Target, an ankyrin repeat protein (possibly one domain) from an unclassified Wolbachia: MSLTLKQWKEILDTINSNGGDILEAIKEELKKQDQDTYQEWERKDFDINHPFDVQLTMYNKKLALLHIAAYNGHLDIVKYLVDDKKADVNQEDS

Starting binder, a 121-residue nanobody: QVQLQESGGGLVQPGGSLRLSCAASGRIDGDYSMSWFRQAPGKEREFVAVAFSGVDLTFYADSVQGRFTVSRDDAKNTVYLQMNSLKPEDTAVYYCAIRIQRGGRLTADYWGQGTQVTVSS

A model of the two together, with the target as the first chain:
Amino acid sequence: MSLTLKQWKEILDTINSNGGDILEAIKEELKKQDQDTYQEWERKDFDINHPFDVQLTMYNKKLALLHIAAYNGHLDIVKYLVDDKKADVNQEDS
Amino acid sequence: QVQLQESGGGLVQPGGSLRLSCAASGRIDGDYSMSWFRQAPGKEREFVAVAFSGVDLTFYADSVQGRFTVSRDDAKNTVYLQMNSLKPEDTAVYYCAIRIQRGGRLTADYWGQGTQVTVSS
């Protein structure tokens, strides 16, 4: 079962960008919330551009972390993903 | 406190254009994002576009990509949404929202009251 965009917002809202490694905090919280999704990402060696299957109201969409953070307005996480983790800013959602 | 005031909505024919503005009053201390959302009758509110302070990044929902452009005027604390090639399905109340971060924590969300956009012949 894939996570909704709202559930992703709740995961990202718990992340304290001042207090440590944002990526590791995302991994830990995802593991708690959706172990199957975490394990699929782990099998892909935690690819920063991994397209998560995200539930929207009427359909599912493949979204990388950068788009999830952007859609939820998480400026610090967007900056971190672009600057530190070199996430692909040109990757379009589907 | 920050208050948001949207303007620029109205009635327009398909294929036309509108420019929405969202002016923030009050002091914005910190990094922020400014977003546009919309809500059509009987539907849930949906993301439209976002711009971020301090970086040159914008993101759009697929349904508006290539037709809408978000921009900021930091001197005026104002965000704009240029809407081109408008379609009847763009009919909605458009809301602006601001999220403010200080020290890496989200500290506040503010929402405007909305502006009606109606696209019909």

The site is largely helical. The binder's CDR2 covers a mostly nonpolar patch including target A70, G73, L75 and V78, while CDR3 reaches toward target D13 and the loop following it. Residues are numbered sequentially along each chain, not by an antibody scheme.

All structures and binding effects described here are predictions, not laboratory measurements. Each trial mutates the parent sequence, the best binder so far, and is compared with it.

## Trial 1: position 52

Changing F to M at position 52 brings a predicted loss. In CDR2, F52 rests against target A70, G73, L75 and V78, whereas the mutant cannot be placed reliably. A flexible chain probably covers this patch less well than a flat ring.

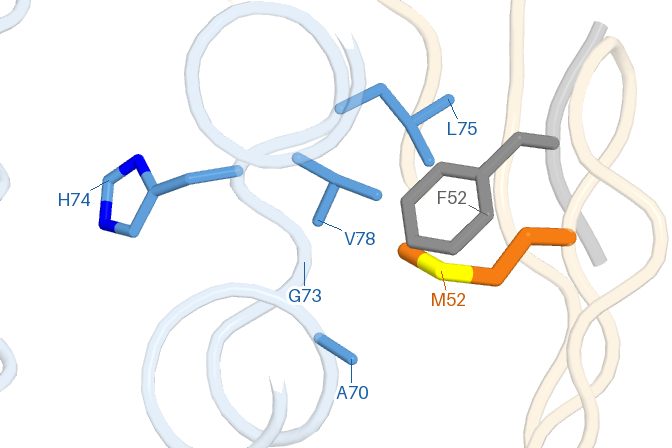
F to M at position 52 beside target A70, G73, H74, L75 and V78, with the old side chain gray, the new orange and the target blue. Dashes in these pictures mark polar contacts in a single prediction; the text counts only contacts that most of the models share.

## Trial 2: position 104

With G to I at position 104, computed binding goes down. This CDR3 glycine only grazes target D76, yet replacing it leaves the binding mode uncertain. The loop may need glycine's flexibility or small size.

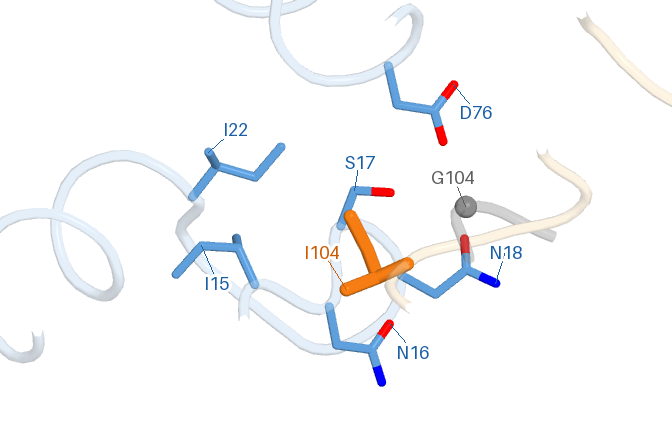
G to I at position 104, overlaid on the parent's pose, near target I15, N16, S17, N18 and D76.

## Trial 3: positions 52 and 105

Combining F to K at position 52 with R to Q at position 105 makes the nanobody less likely to bind, by the model. No dependable pose emerges. Lysine would bring charge into the nonpolar patch, while CDR3's R105 only brushes target N16, so the first mutation is the likelier cause, though neither is isolated.

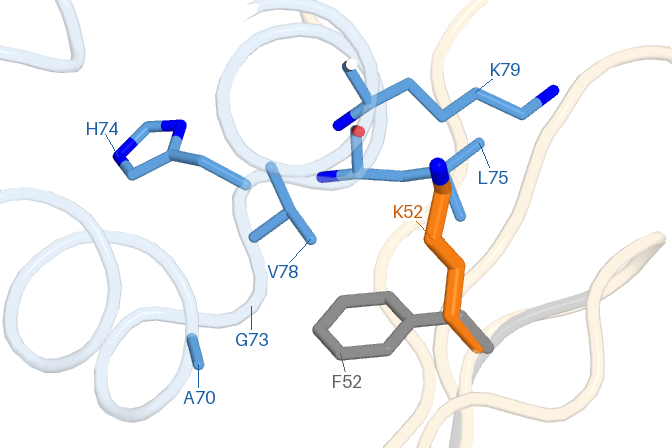
F to K at position 52, overlaid on the parent's pose, near target A70, G73, L75 and V78.

## Trial 4: positions 55 and 101

V to L at position 55, together with Q to E at position 101, gives a large predicted gain. In CDR2, the longer L55 keeps valine's contact with target K79 and also reaches V78. In CDR3, Q101 simply lies against target L75, whereas E101 touches H74 and L75 and hydrogen bonds to the backbone of L75 and D76. Backbone amides suit a carboxylate, perhaps offsetting D76's nearby negative charge.

Binder G104 also gains a backbone hydrogen bond with target S17, while binder V50 loses contact with target A70. The credit cannot be divided, and both mutations enter the parent sequence.

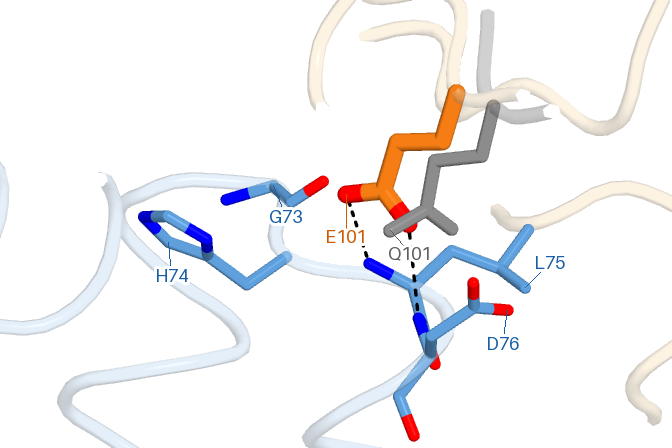
Q to E at position 101 beside target G73, H74, L75 and D76.

## Trial 5: position 106

Computed binding goes up with L to I at position 106. This CDR3 leucine scarcely meets target D13, but isoleucine settles against target H74, plausibly because it branches closer to the backbone. Binder V50 regains target A70, while binder R99 stops packing against target G73. The mutation is carried forward.

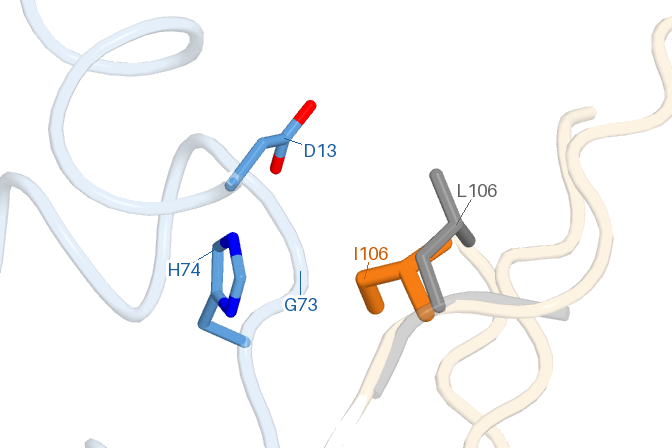
L to I at position 106 beside target D13, G73 and H74.

## Trial 6: position 105

R to Y at position 105 produces a predicted loss. In the current parent sequence, arginine hydrogen bonds to the backbone of target T14 and lies against N16. Tyrosine touches target I15 and N16 but lacks that bond, which the extra packing apparently cannot replace.

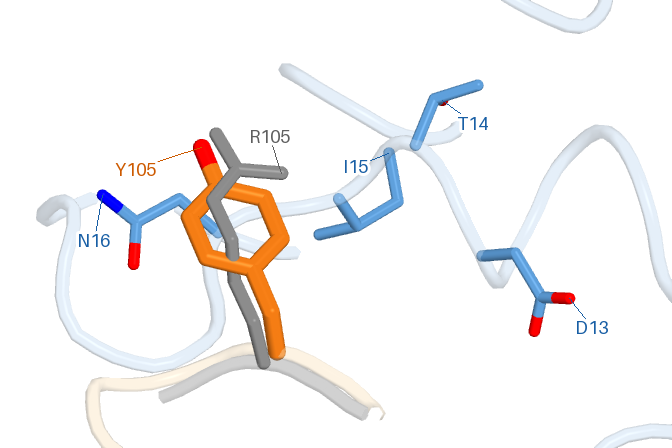
R to Y at position 105 beside target D13, T14, I15 and N16.

## Trial 7: positions 55 and 101

With L to V at position 55 and E to Y at position 101, computed binding falls sharply. The model finds no convincing arrangement. Valine presumably gives up the reach to target V78, and tyrosine lacks the carboxylate that engages the backbone of target L75 and D76. Either could be responsible.

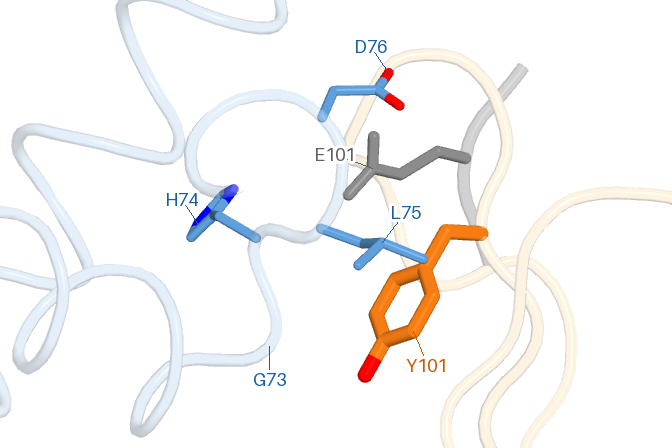
E to Y at position 101 beside target G73, H74, L75 and D76.

## Trial 8: position 106

By the model, I to Y at position 106 leaves the nanobody much less likely to bind. Packing against target H74 disappears, and tyrosine finds no lasting partner. Binder R99 also shifts its hydrogen bond from the backbone of target N72 to that of G73, suggesting that the bulky ring disturbs the loop.

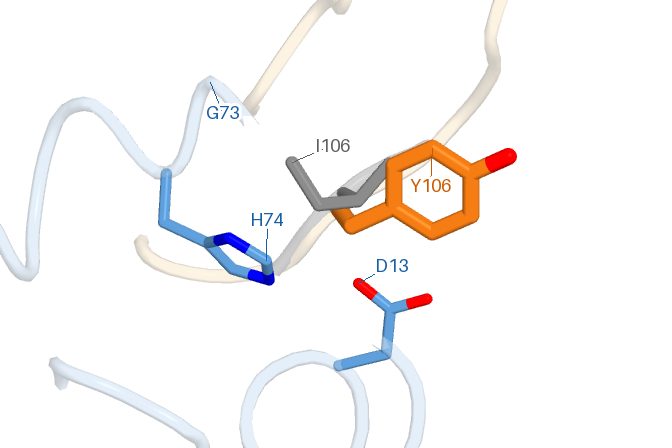
I to Y at position 106 beside target D13, G73 and H74.

## Trial 9: positions 52 and 99

A large predicted loss follows F to W at position 52 with R to W at position 99. The pose becomes unreliable. Tryptophan may crowd the patch under F52, and at 99 it cannot form arginine's salt bridge with target D13. The two effects are not separable.

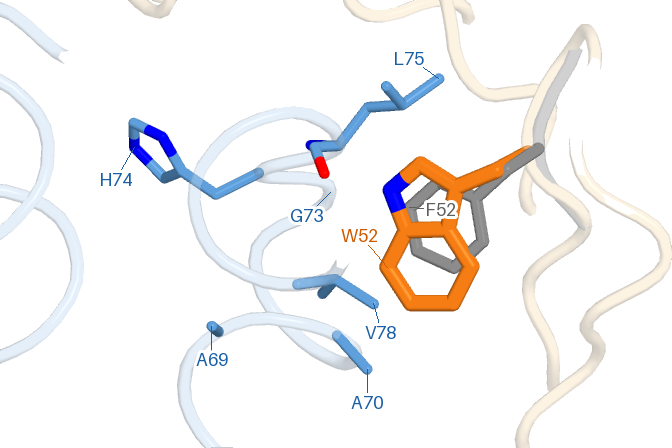
F to W at position 52, overlaid on the parent's pose, near target A70, G73, L75 and V78.

## Trial 10: positions 52 and 57

Pairing F to T at position 52 with L to G at position 57 sends computed binding far down. Both remove nonpolar bulk from CDR2, one over the patch around target A70 and the other against target V89, which may explain why no credible complex is predicted.

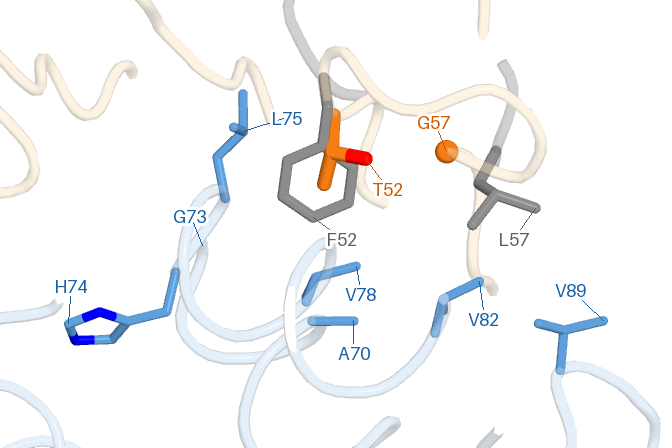
F to T at position 52 and L to G at position 57, overlaid on the parent's pose, near target A70, L75, V78 and V89.

## Trial 11: position 52

F to M at position 52, now in the updated parent sequence, gives a large predicted loss. This time a pose holds, with methionine touching target A70, L75 and V78 but missing G73. Glycine has no side chain, so its exposed backbone may be best covered by a flat ring.

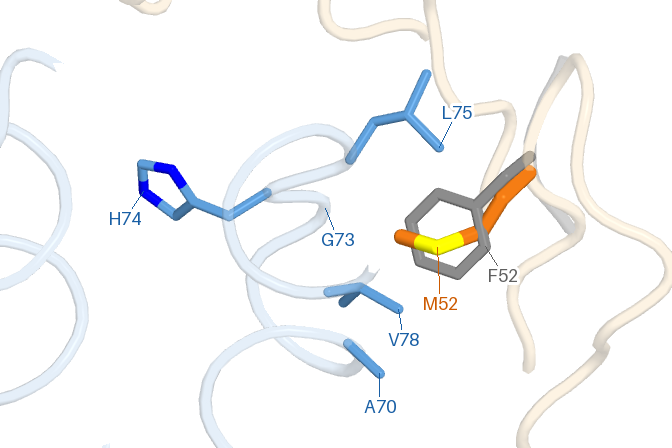
F to M at position 52 beside target A70, G73, H74, L75 and V78.

## Trial 12: position 106

Computed binding drops steeply with I to T at position 106. Threonine trades packing on target H74 for a hydrogen bond to N16. Binder G104 loses its backbone-to-backbone bond with target S17, and binder R105 leaves target N16. New polar contacts, including a salt bridge from binder D31 to target K79, do not compensate. Branching alone seems insufficient without nonpolar character.

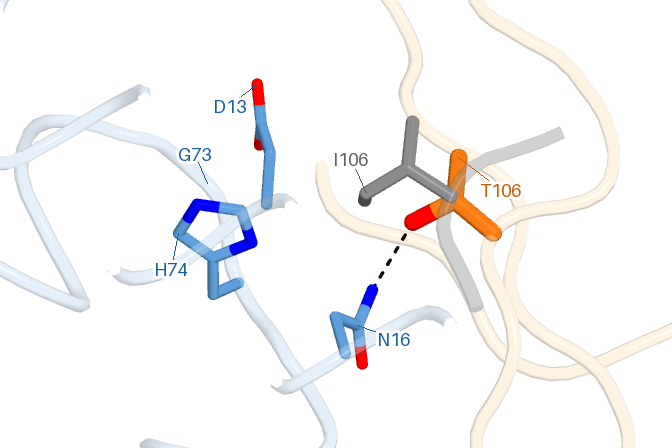
I to T at position 106 beside target D13, N16, G73 and H74.

## Trial 13: position 52

On its own, F to T at position 52 makes the nanobody far less likely to bind, by the model. No trustworthy pose remains, so this mutation could suffice to explain trial 10. Threonine is probably too short and polar to span target A70, G73, L75 and V78.

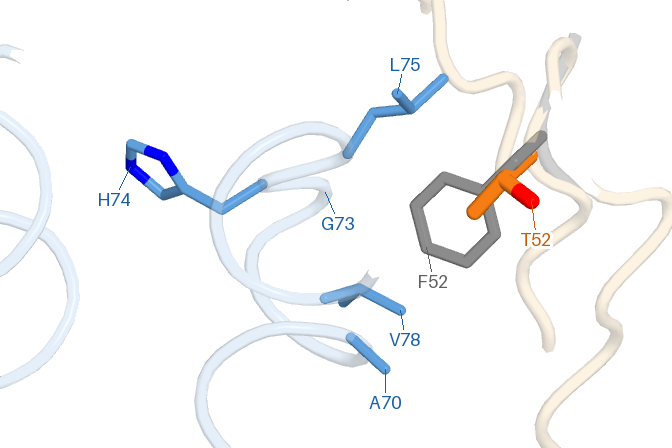
F to T at position 52, overlaid on the parent's pose, near target A70, G73, L75 and V78.

## Trial 14: position 104

G to A at position 104 carries a large predicted loss. The glycine backbone now hydrogen bonds with target S17, and one added methyl group leaves the complex ill defined. As with isoleucine, crowding or restricted backbone angles could be the reason.

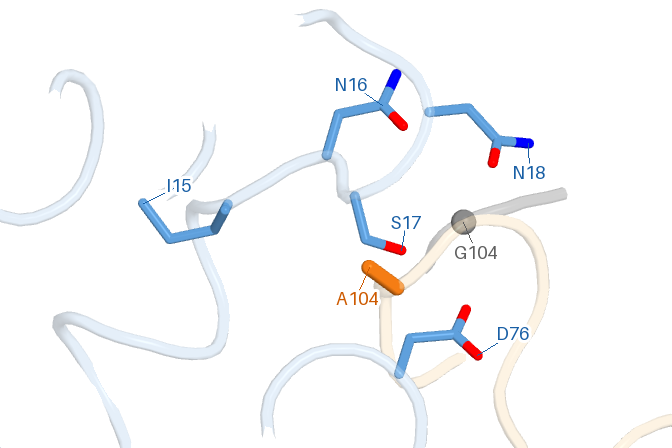
G to A at position 104, overlaid on the parent's pose, near target I15, N16, S17, N18 and D76.

## Trial 15: positions 34 and 106

M to V at position 34 plus I to L at position 106 lowers computed binding substantially. Neither residue at 34, in CDR1, holds a target contact. Leucine loses target H74, consistent with trial 5, and binder R99 moves from target N72 toward G73 and H74. An indirect contribution from position 34 remains possible.

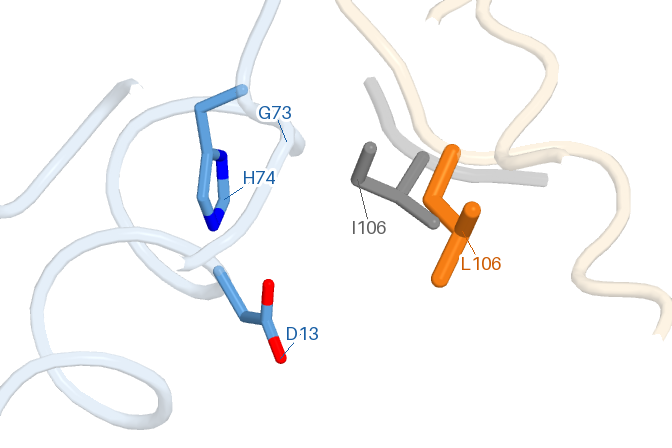
I to L at position 106 beside target D13, G73 and H74.

## Trial 16: positions 52 and 59

F to W at position 52 with F to R at position 59 yields a large predicted loss. The model cannot settle on a placement. Besides enlarging the ring at 52, this puts a charge where CDR2's F59 packs against target L66, H67 and A70. Either mutation might disrupt the fit.

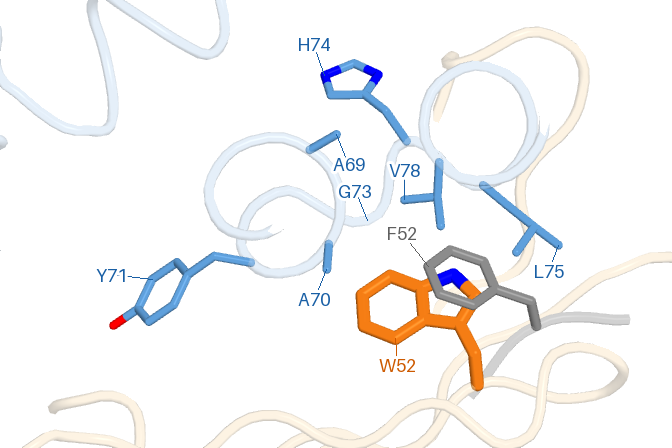
F to W at position 52 near target A70, G73, L75 and V78.

## Trial 17: position 53

After S to N at position 53, computed binding goes down. Both residues only skim target L75, so this CDR2 position's own contacts do not explain the result. Binder L55 loses target K79, and binder D62 comes near the like-charged target D93, hinting at an indirect shift.

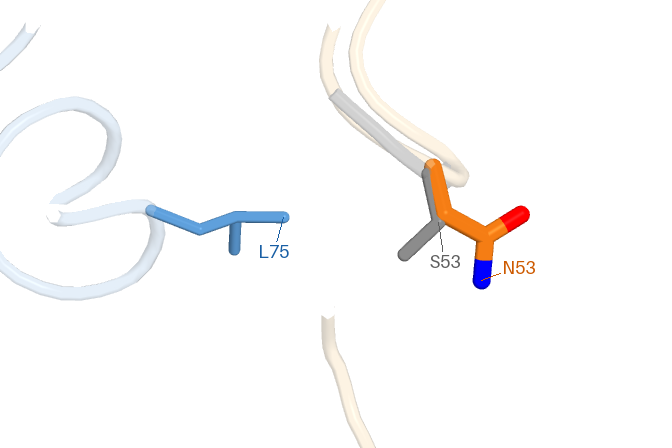
S to N at position 53 beside target L75.

## What the target wants from a binder

The best design carries V to L at position 55, Q to E at position 101 and L to I at position 106. Its computed binding is far above that of the starting nanobody, and its predicted interface is moderately confident.

Final binder: QVQLQESGGGLVQPGGSLRLSCAASGRIDGDYSMSWFRQAPGKEREFVAVAFSGLDLTFYADSVQGRFTVSRDDAKNTVYLQMNSLKPEDTAVYYCAIRIERGGRITADYWGQGTQVTVSS

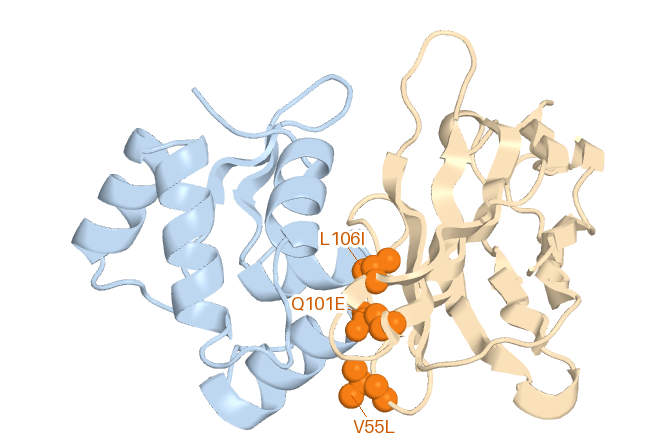
The final complex, with the target pale blue, the binder pale orange and side chains that differ from the start as orange spheres.

The predictions favor a nonpolar CDR2 face, with phenylalanine at 52 over target A70, G73, L75 and V78, and L55 reaching V78 and K79. In CDR3, they favor a carboxylate at 101 against the backbone of target L75 and D76, although its benefit is seen only together with L55. They also favor glycine at 104 beside target S17, arginine at 105 bonding to the T14 backbone, and a nonpolar, beta-branched isoleucine at 106 against H74.

Binder L57 and F59 extend the nonpolar face, and R99 pairs with target D13. These appear worth keeping, though none is mutated alone. The predictions argue against flexible or small polar replacements at 52, asparagine at 53, added bulk at 104, tyrosine at 105, and bulky or polar side chains at 106.